# Refining a nanobody against a HIRAN domain-containing protein

The starting design was a 113-residue nanobody that sat against a HIRAN domain-containing protein from Alphaproteobacteria, using all three CDR loops and part of its framework.

Target sequence: MGLLGWLFGSKPQRVQYAIEGSGDYELDVVGESHYQAELNRICGGKTDDGHEMEVEALLVEEPTNPYDSNAVAVVIDGLVVAYLPRDDAAAYRQLLSRQKLSGEHLKVDALIVGGWNRGRRGQGHYGVKLDVDMPLTIREEPR

Starting nanobody: QVQLQESGGGLVQPGGSLRLSCAASGTIVSRFPMGWYRQAPGKERELVASIFSDGLTFYAESVEGRFTISRDNVKNTLYLQMNSLKPEDTAMYYCRDQFRGSWGQGTQVTVSS

A model of the two together, with the target as the first chain:
């Protein structure tokens, strides 16, 4: 599957790929501070005790990003909510290249944490963790 | 310095159409995730549609099939074609560069019979 297939309005891929994880949600992401409104919308607002919301994310490559050609966005419900850390993005991009999957949108399980508000006692920002084990493993998902 | 300027809003009857434009400078609309958002009075801003550098698009469920996000890379402009407009589409519409976090000033869309 090449980049041109996407530019001509390709339909959803016939095979969906995902990153395999063990359910531990150990990969921290970066940049969530810029996406707090998006995370708040996804979670439906802050609560006294915050959130532990399991959601599906997509990893979207940004090869034309002039600041980091390895940049990989973390996307939930069409919203960018974070980016992979630089070293993890590079490893992810290398994996996809070796597997001939560059440009594919891989699914990953995500956990949105935080987003608590206790009034005078303070409040916490949202964070995102990904269910990603190292070394990275790709699986095909059933439809 | 990212500058985003929306235009094309206005008053329209239900069932009508509008096309919003977002002229961009200081960013390249083909290289970053871009989006249209809207904010109705008393509500939080919400994503309407997004487009990624590789052409992947997402739509809010409430607008899917009626709205189309697109871009003109030569003019460095993001578009939102809005068809079959409903009163609940009434809102201020904003363009956003999701990587840089920049917002435009907004353009008002009012759908009223």
């Amino acid at each position: 599957m090449g980049l041109l297939g996407w530019l001509f309005g390709s339909k959803p891929q016939r095979v969906q790929y995902a990153i395999e994880g063990s359910g531990d949600y150990e990969l921290d992401v970066v940049g969530e501070s810029h996406y707090q409104a998006e995370l708040n919308r996804i979670c439906g607002g802050k609560t006294d005790d915050g959130h532990e919301m399991e959601v599906e994310a997509l990893l979207v490559e940004e090869p034309t990003n002039p600041y980091d050609s390895n940049a990989v966005a973390v996307v939930i419900d069409g919203l960018v909510v974070a980016y992979l850390p630089r070293d993890d993005a590079a490893a992810y991009r290398q994996l996809l290249s070796r597997q001939k999957l560059s440009g594919e949108h891989l699914k990953v399980d995500a956990l949105i944490v935080g987003g608590w508000n206790r009034g005078r006692r303070g409040q916490g920002h949202y964070g995102v963790k990904l269910d990603v084990d190292m070394p990275l493993t790709i699986r095909e998902e059933p439809r | 310095q990212v500058q985003l300027q929306e235009s094309g809003g206005g008053l329209v009857q239900p069932g009508g159409s509008l096309r919003l434009s977002c002229a961009a400078s200081g960013t390249i609309v083909s290289r970053f995730p871009m989006g249209w958002y809207r904010q109705a009075p008393g509500k939080e801003r919400e994503l309407v549609a997004s487009i990624f550098s590789d052409g992947l698009t997402f739509y809010a469920e409430s607008v899917e099939g009626r709205f189309t996000i697109s871009r003109d890379n030569v003019k460095n402009t993001l578009y939102l074609q809005m068809n079959s407009l409903k009163p609940e589409d009434t809102a201020m519409y904003y363009c956003r560069d999701q990587f840089r976090g920049s917002w435009g000033q907004g353009t008002q869309v009012t759908v009223s019979s």

Residues are numbered sequentially along each chain, not by an antibody scheme. CDR2 covered a hydrophobic patch formed by target Val60, Val75 and Val80, while the framework leaned on target Gly78 and Leu79. CDR1 and CDR3 met the target loop around Pro66 and Tyr67, and CDR3 also reached the target's helical Tyr35 and Glu38. All structures and effects on binding are computed estimates, presumably reasonable but never measured.

## Step 1. Arg31Asp/Pro33Ser/Asp54Ala/Arg100Ser

Binder Arg31 grazed target Thr64 and Asn65, Pro33 rested on target Val80, and Asp54 and Arg100 hydrogen-bonded to target His105 and Tyr67, respectively. When these changes were put into the binder, predicted affinity fell sharply, and the starting design remained the incumbent.

Both hydrogen bonds disappeared, and binder Ser33, Phe52 and Phe58 lost hydrophobic packing. New contacts, including Asp31 against target Pro66, apparently could not compensate. No single change could be blamed.

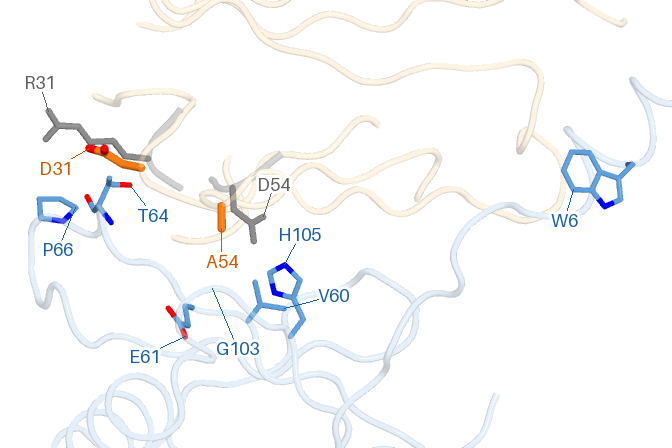
Arg31Asp and Asp54Ala near target Glu61, Thr64, Pro66 and His105, with old side chains gray, new ones orange and target residues blue. Each close-up shows one of several predicted models, with close polar atoms joined by dashes; the discussion ignores those that don't recur across predictions.

## Step 2. Pro33Arg

Binder Pro33, in CDR1, lay against target Val80. Pro33Arg greatly weakened predicted binding and was discarded.

The nanobody could no longer be placed reliably. A long, charged side chain probably suited this nonpolar contact less well than compact proline.

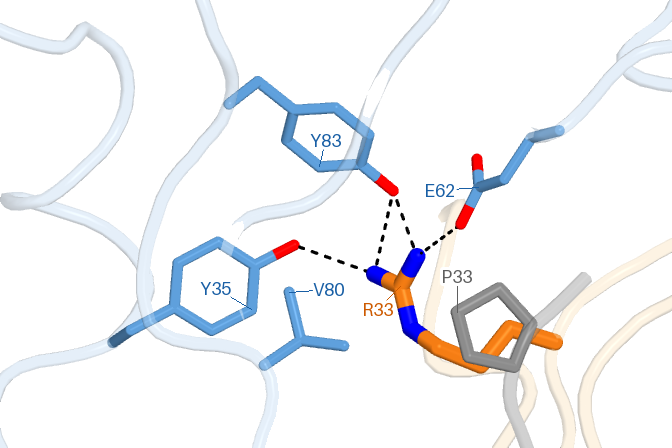
Pro33Arg near target Tyr35, Glu62, Val80 and Tyr83.

## Step 3. Leu56Thr

Binder Leu56, in CDR2, leaned on target His105. Carrying Leu56Thr, the nanobody was expected to bind far more weakly than the incumbent, which was retained.

No dependable arrangement of the complex emerged. Threonine, shorter and more polar, may have covered the histidine ring poorly.

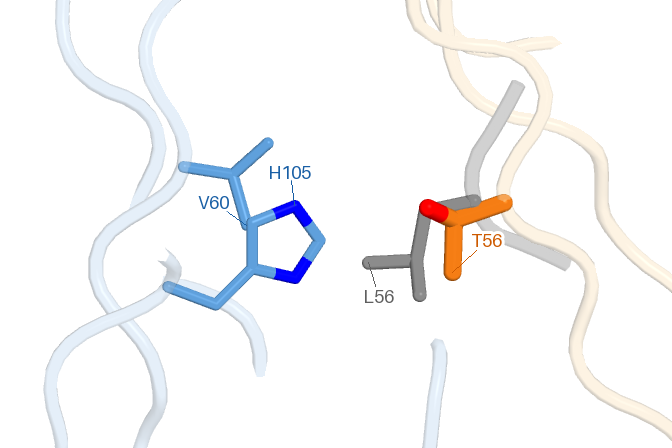
Leu56Thr near target Val60 and His105.

## Step 4. Pro33Asn/Phe52Leu/Leu56His/Phe99Tyr

Binder Pro33 and Phe52 met the target's valine patch, Leu56 met target His105, and Phe99 lay against target Asn65, Tyr67 and Tyr83. After these changes, modelled affinity was much lower, and the incumbent stood.

The binding position became uncertain. Disturbing several nonpolar contacts together was a plausible cause, but their effects could not be separated.

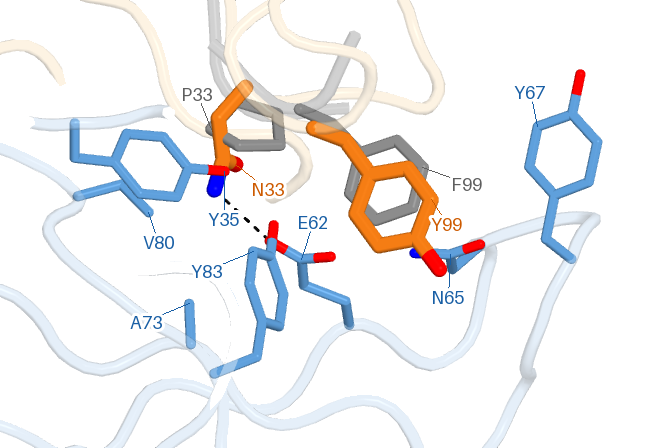
Phe99Tyr and Pro33Asn near target Asn65, Tyr67, Val80 and Tyr83.

## Step 5. Arg96Lys

Binder Arg96, in CDR3, formed a salt bridge with target Glu38. The Arg96Lys variant's predicted affinity was roughly maintained, and the incumbent kept arginine.

Lysine preserved the bridge, and binder Tyr37 gained a hydrogen bond to the same glutamate. Either positive side chain seemed able to serve here.

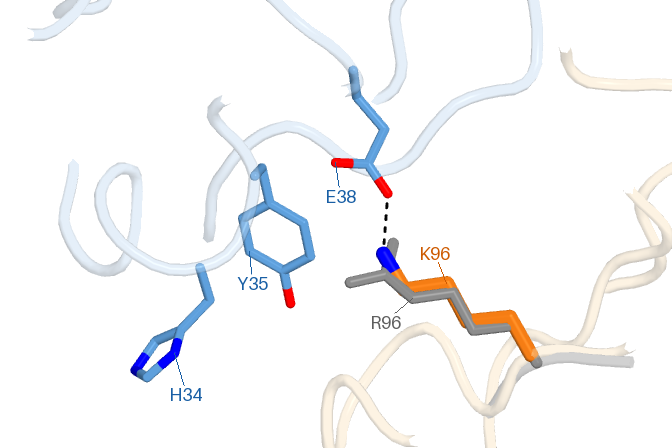
Arg96Lys near target His34, Tyr35 and Glu38.

## Step 6. Phe99Leu

The ring of binder Phe99, in CDR3, sat among target Asn65, Tyr67 and Tyr83. When Phe99Leu was introduced, computed affinity fell, so the change was dropped.

Leucine reached both tyrosines but not Asn65, and binder Phe32 lost its contact with target Tyr67. A broad aromatic ring probably fitted this tyrosine-lined surface better.

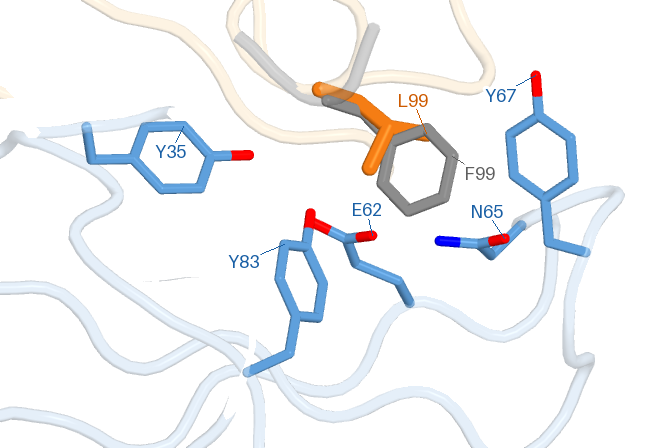
Phe99Leu near target Asn65, Tyr67 and Tyr83.

## Step 7. Arg31Tyr

Binder Arg31, in CDR1, only brushed target Thr64 and Asn65. Arg31Tyr strengthened predicted binding, and the variant became the incumbent.

Tyr31 lay against target Thr64 and hydrogen-bonded to it through the binder backbone, while neighbouring Phe32 gained contact with target Asn65. The ring may have settled CDR1 against this loop better than flexible arginine.

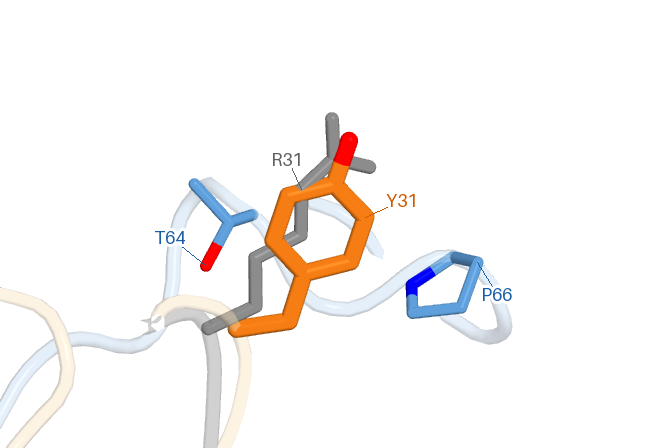
Arg31Tyr near target Thr64 and Pro66.

## Step 8. Gly101His

Binder Gly101, in CDR3, had no lasting contact with the target. Carrying Gly101His, the nanobody was predicted to bind more strongly than the incumbent and replaced it.

Histidine rested against target His34 and Tyr35, and binder Tyr31 also reached target Pro66. The gain could have come from added contact, from stiffening the loop by removing glycine, or from both.

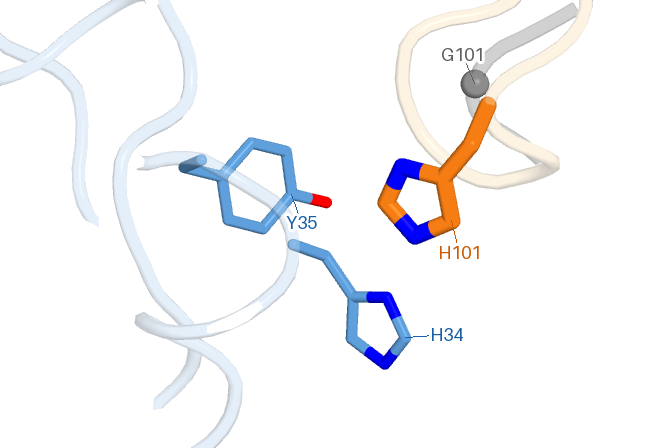
Gly101His near target His34 and Tyr35.

## Step 9. Phe52Tyr

Binder Phe52, in CDR2, covered target Val60, Val75 and Val80. After Phe52Tyr, predicted affinity was lower, and phenylalanine stayed.

Tyrosine kept those contacts and added a hydrogen bond to the backbone of target Gly78, so the contacts alone did not explain the loss. Removing its hydroxyl from water may have cost more than the bond repaid.

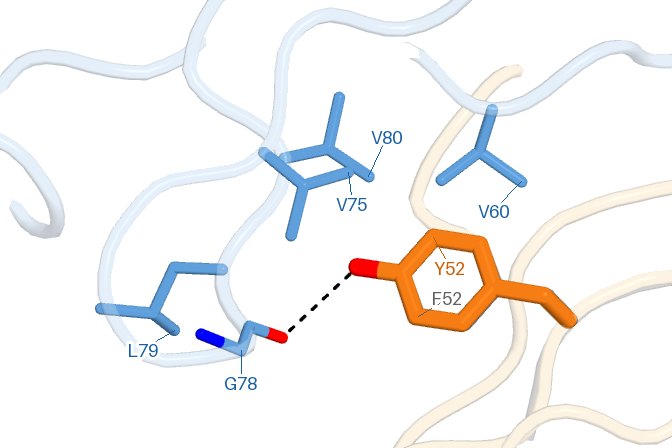
Phe52Tyr near target Val60, Val75, Gly78 and Val80.

## Step 10. Asp54Thr/Phe58Tyr/Phe99Tyr/Arg100His

In the incumbent, Asp54 hydrogen-bonded to target His105, and Phe58 touched target Val75 and Gly78. Binder Phe99 met target Asn65, Tyr67 and Tyr83, while Arg100 now only skimmed Tyr67. The combined variant's predicted affinity increased, and all four changes were carried forward.

Thr54 now met target Glu61, Tyr58 met target Asp77 and Gly78, Tyr99 kept both target tyrosines, and His100 remained marginal. Binder Ser53 gained a hydrogen bond to the Glu61 backbone, Phe52 traded target Val80 for Gly78, and CDR1 lost some packing. A reseated CDR2 may have helped, but no change could be credited individually.

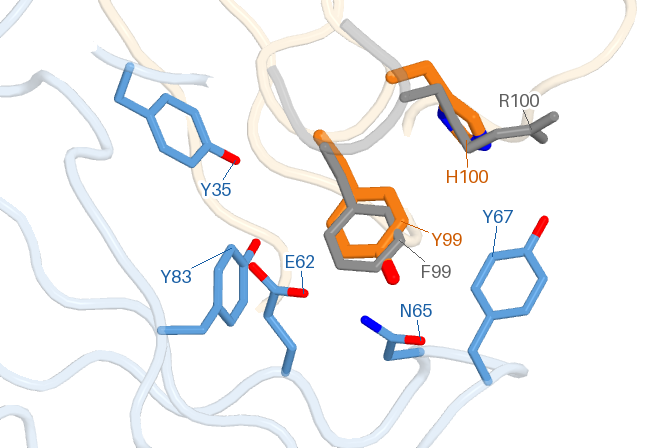
Phe99Tyr and Arg100His near target Asn65, Tyr67 and Tyr83.

## Step 11. His101Pro

Binder His101 lay against target His34 and Tyr35. When His101Pro was introduced, predicted affinity held about level, and the incumbent kept histidine.

Proline only grazed His34, but binder Phe32 regained target Asn65 and Gln98 added a hydrogen bond to the backbone of target Gly78. These gains may have offset the loss, or histidine's advantage over glycine may have lain partly in restraining the loop, as proline also would.

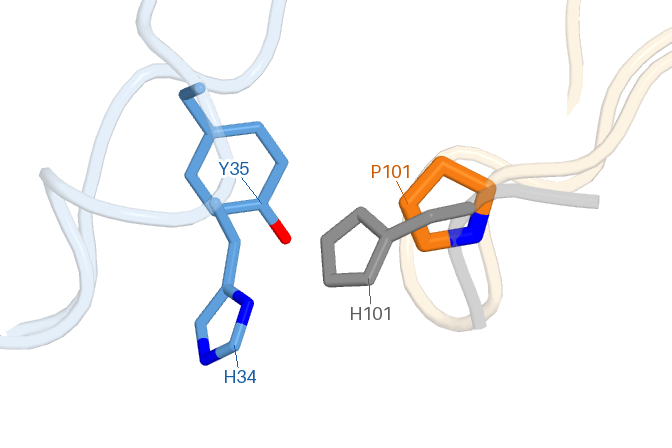
His101Pro near target His34 and Tyr35.

## Step 12. Tyr31Lys/Leu56Asn/Gln98Val/Tyr99Met

Binder Tyr31 engaged target Thr64, Leu56 met target His105, and Tyr99 met target Tyr67 and Tyr83. Binder Gln98 hydrogen-bonded through its backbone to target Tyr35 and through its side chain to the backbone of target Val80. Together, the changes severely weakened modelled binding and were rejected.

The complex was too uncertain for contacts to be assigned. Losing the aromatic rings, the leucine or the glutamine amide could each have contributed.

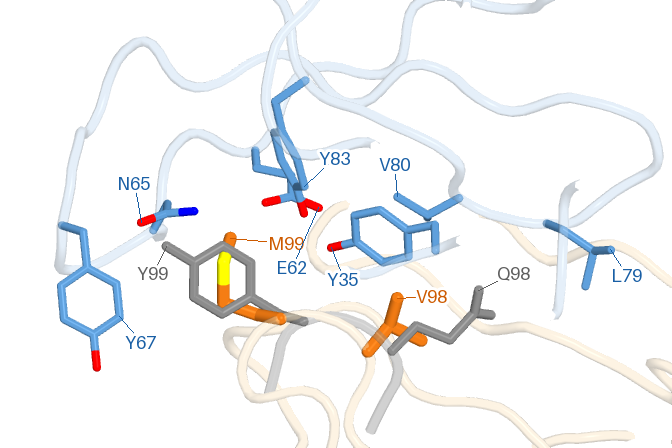
Tyr99Met and Gln98Val near target Tyr35, Tyr67, Val80 and Tyr83.

## Step 13. Tyr58Asp

Binder Tyr58, in CDR2, rested on target Asp77 and Gly78. Carrying Tyr58Asp, the nanobody was expected to bind more weakly than the incumbent, so tyrosine stayed.

Aspartate kept only Gly78, although binder Phe32 and Thr54 gained target Asn65 and His105, respectively. The likely costs were the missing ring and a negative charge near Asp77.

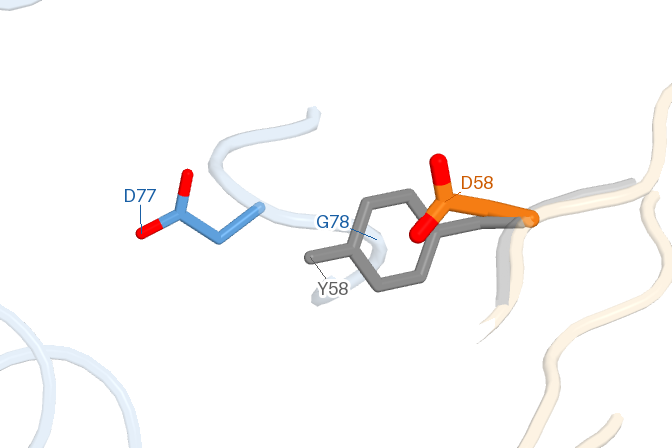
Tyr58Asp near target Asp77 and Gly78.

## Step 14. Phe52Ile

Binder Phe52 now lay over target Val60, Val75 and Gly78. After Phe52Ile, computed affinity was far lower, and the incumbent was kept.

The nanobody had no well-defined placement. Since isoleucine is also hydrophobic, the patch probably depended on phenylalanine's flat shape and reach as well.

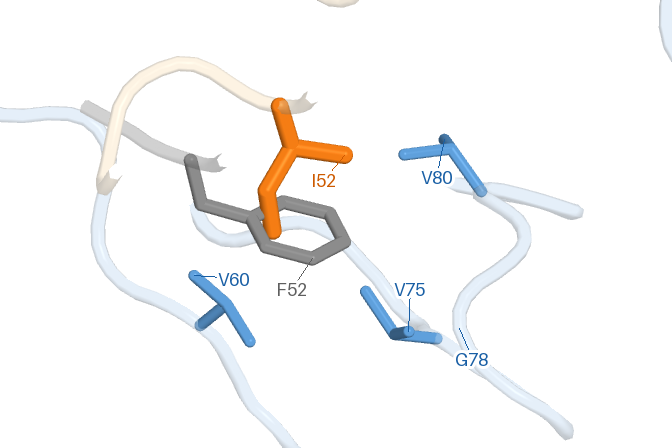
Phe52Ile near target Val60, Val75, Gly78 and Val80.

## Step 15. Pro33Ala/Leu56Phe/Gln98Arg/His101Asn

Binder Pro33 touched target Glu62 and Val80, and Leu56 touched target His105. Binder Gln98 linked target Tyr35 and Val80, while His101 met target His34 and Tyr35. The variant's predicted affinity decreased steeply, and it was set aside.

With no trustworthy geometry, the loss could not be traced to any one contact or change.

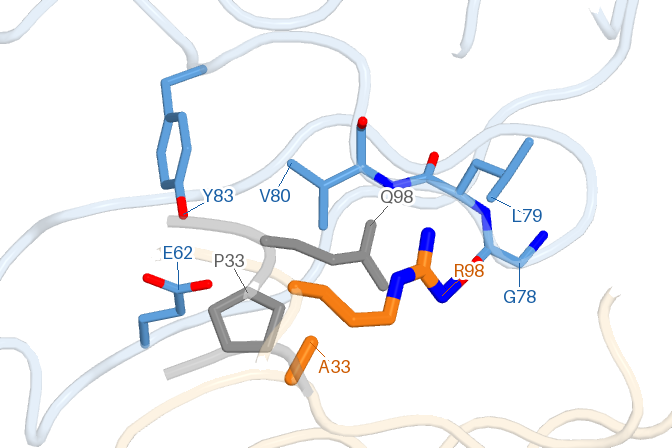
Gln98Arg and Pro33Ala near target Glu62, Leu79, Val80 and Tyr83.

## The resulting design

The best design was the incumbent from step 10, carrying Arg31Tyr/Asp54Thr/Phe58Tyr/Phe99Tyr/Arg100His/Gly101His. It was predicted to bind far better than the start.

Final nanobody: QVQLQESGGGLVQPGGSLRLSCAASGTIVSYFPMGWYRQAPGKERELVASIFSTGLTYYAESVEGRFTISRDNVKNTLYLQMNSLKPEDTAMYYCRDQYHHSWGQGTQVTVSS

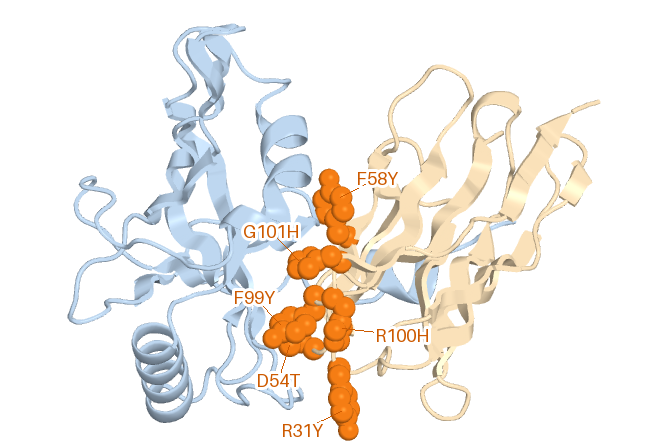
The final complex, with the target pale blue, the binder pale orange and side chains that differ from the start as orange spheres.

## What this target wants from a binder

Around the target's valine patch and His105, the predictions favored keeping binder Pro33, Phe52 and Leu56. Every variant altering one of them fared worse, and each position was also tested alone. Position 52 preferred a nonpolar aromatic ring, even over one offering an extra hydrogen bond.

Against the target's loops, the predictions favored aromatic binder residues: tyrosine at 31, and tyrosine or phenylalanine at 58 and 99. Thr54 and His100 belonged to a favorable combination, but their separate worth was unknown.

On the helical side, binder position 96 accepted arginine or lysine opposite target Glu38, and position 101 favored histidine over glycine, with proline about as good as histidine. Binder Gln98 seemed worth keeping for its hydrogen bonds, although it was never changed alone.

The predictions argued against arginine at binder position 33, tyrosine or isoleucine at 52, threonine at 56, aspartate at 58 and leucine at 99.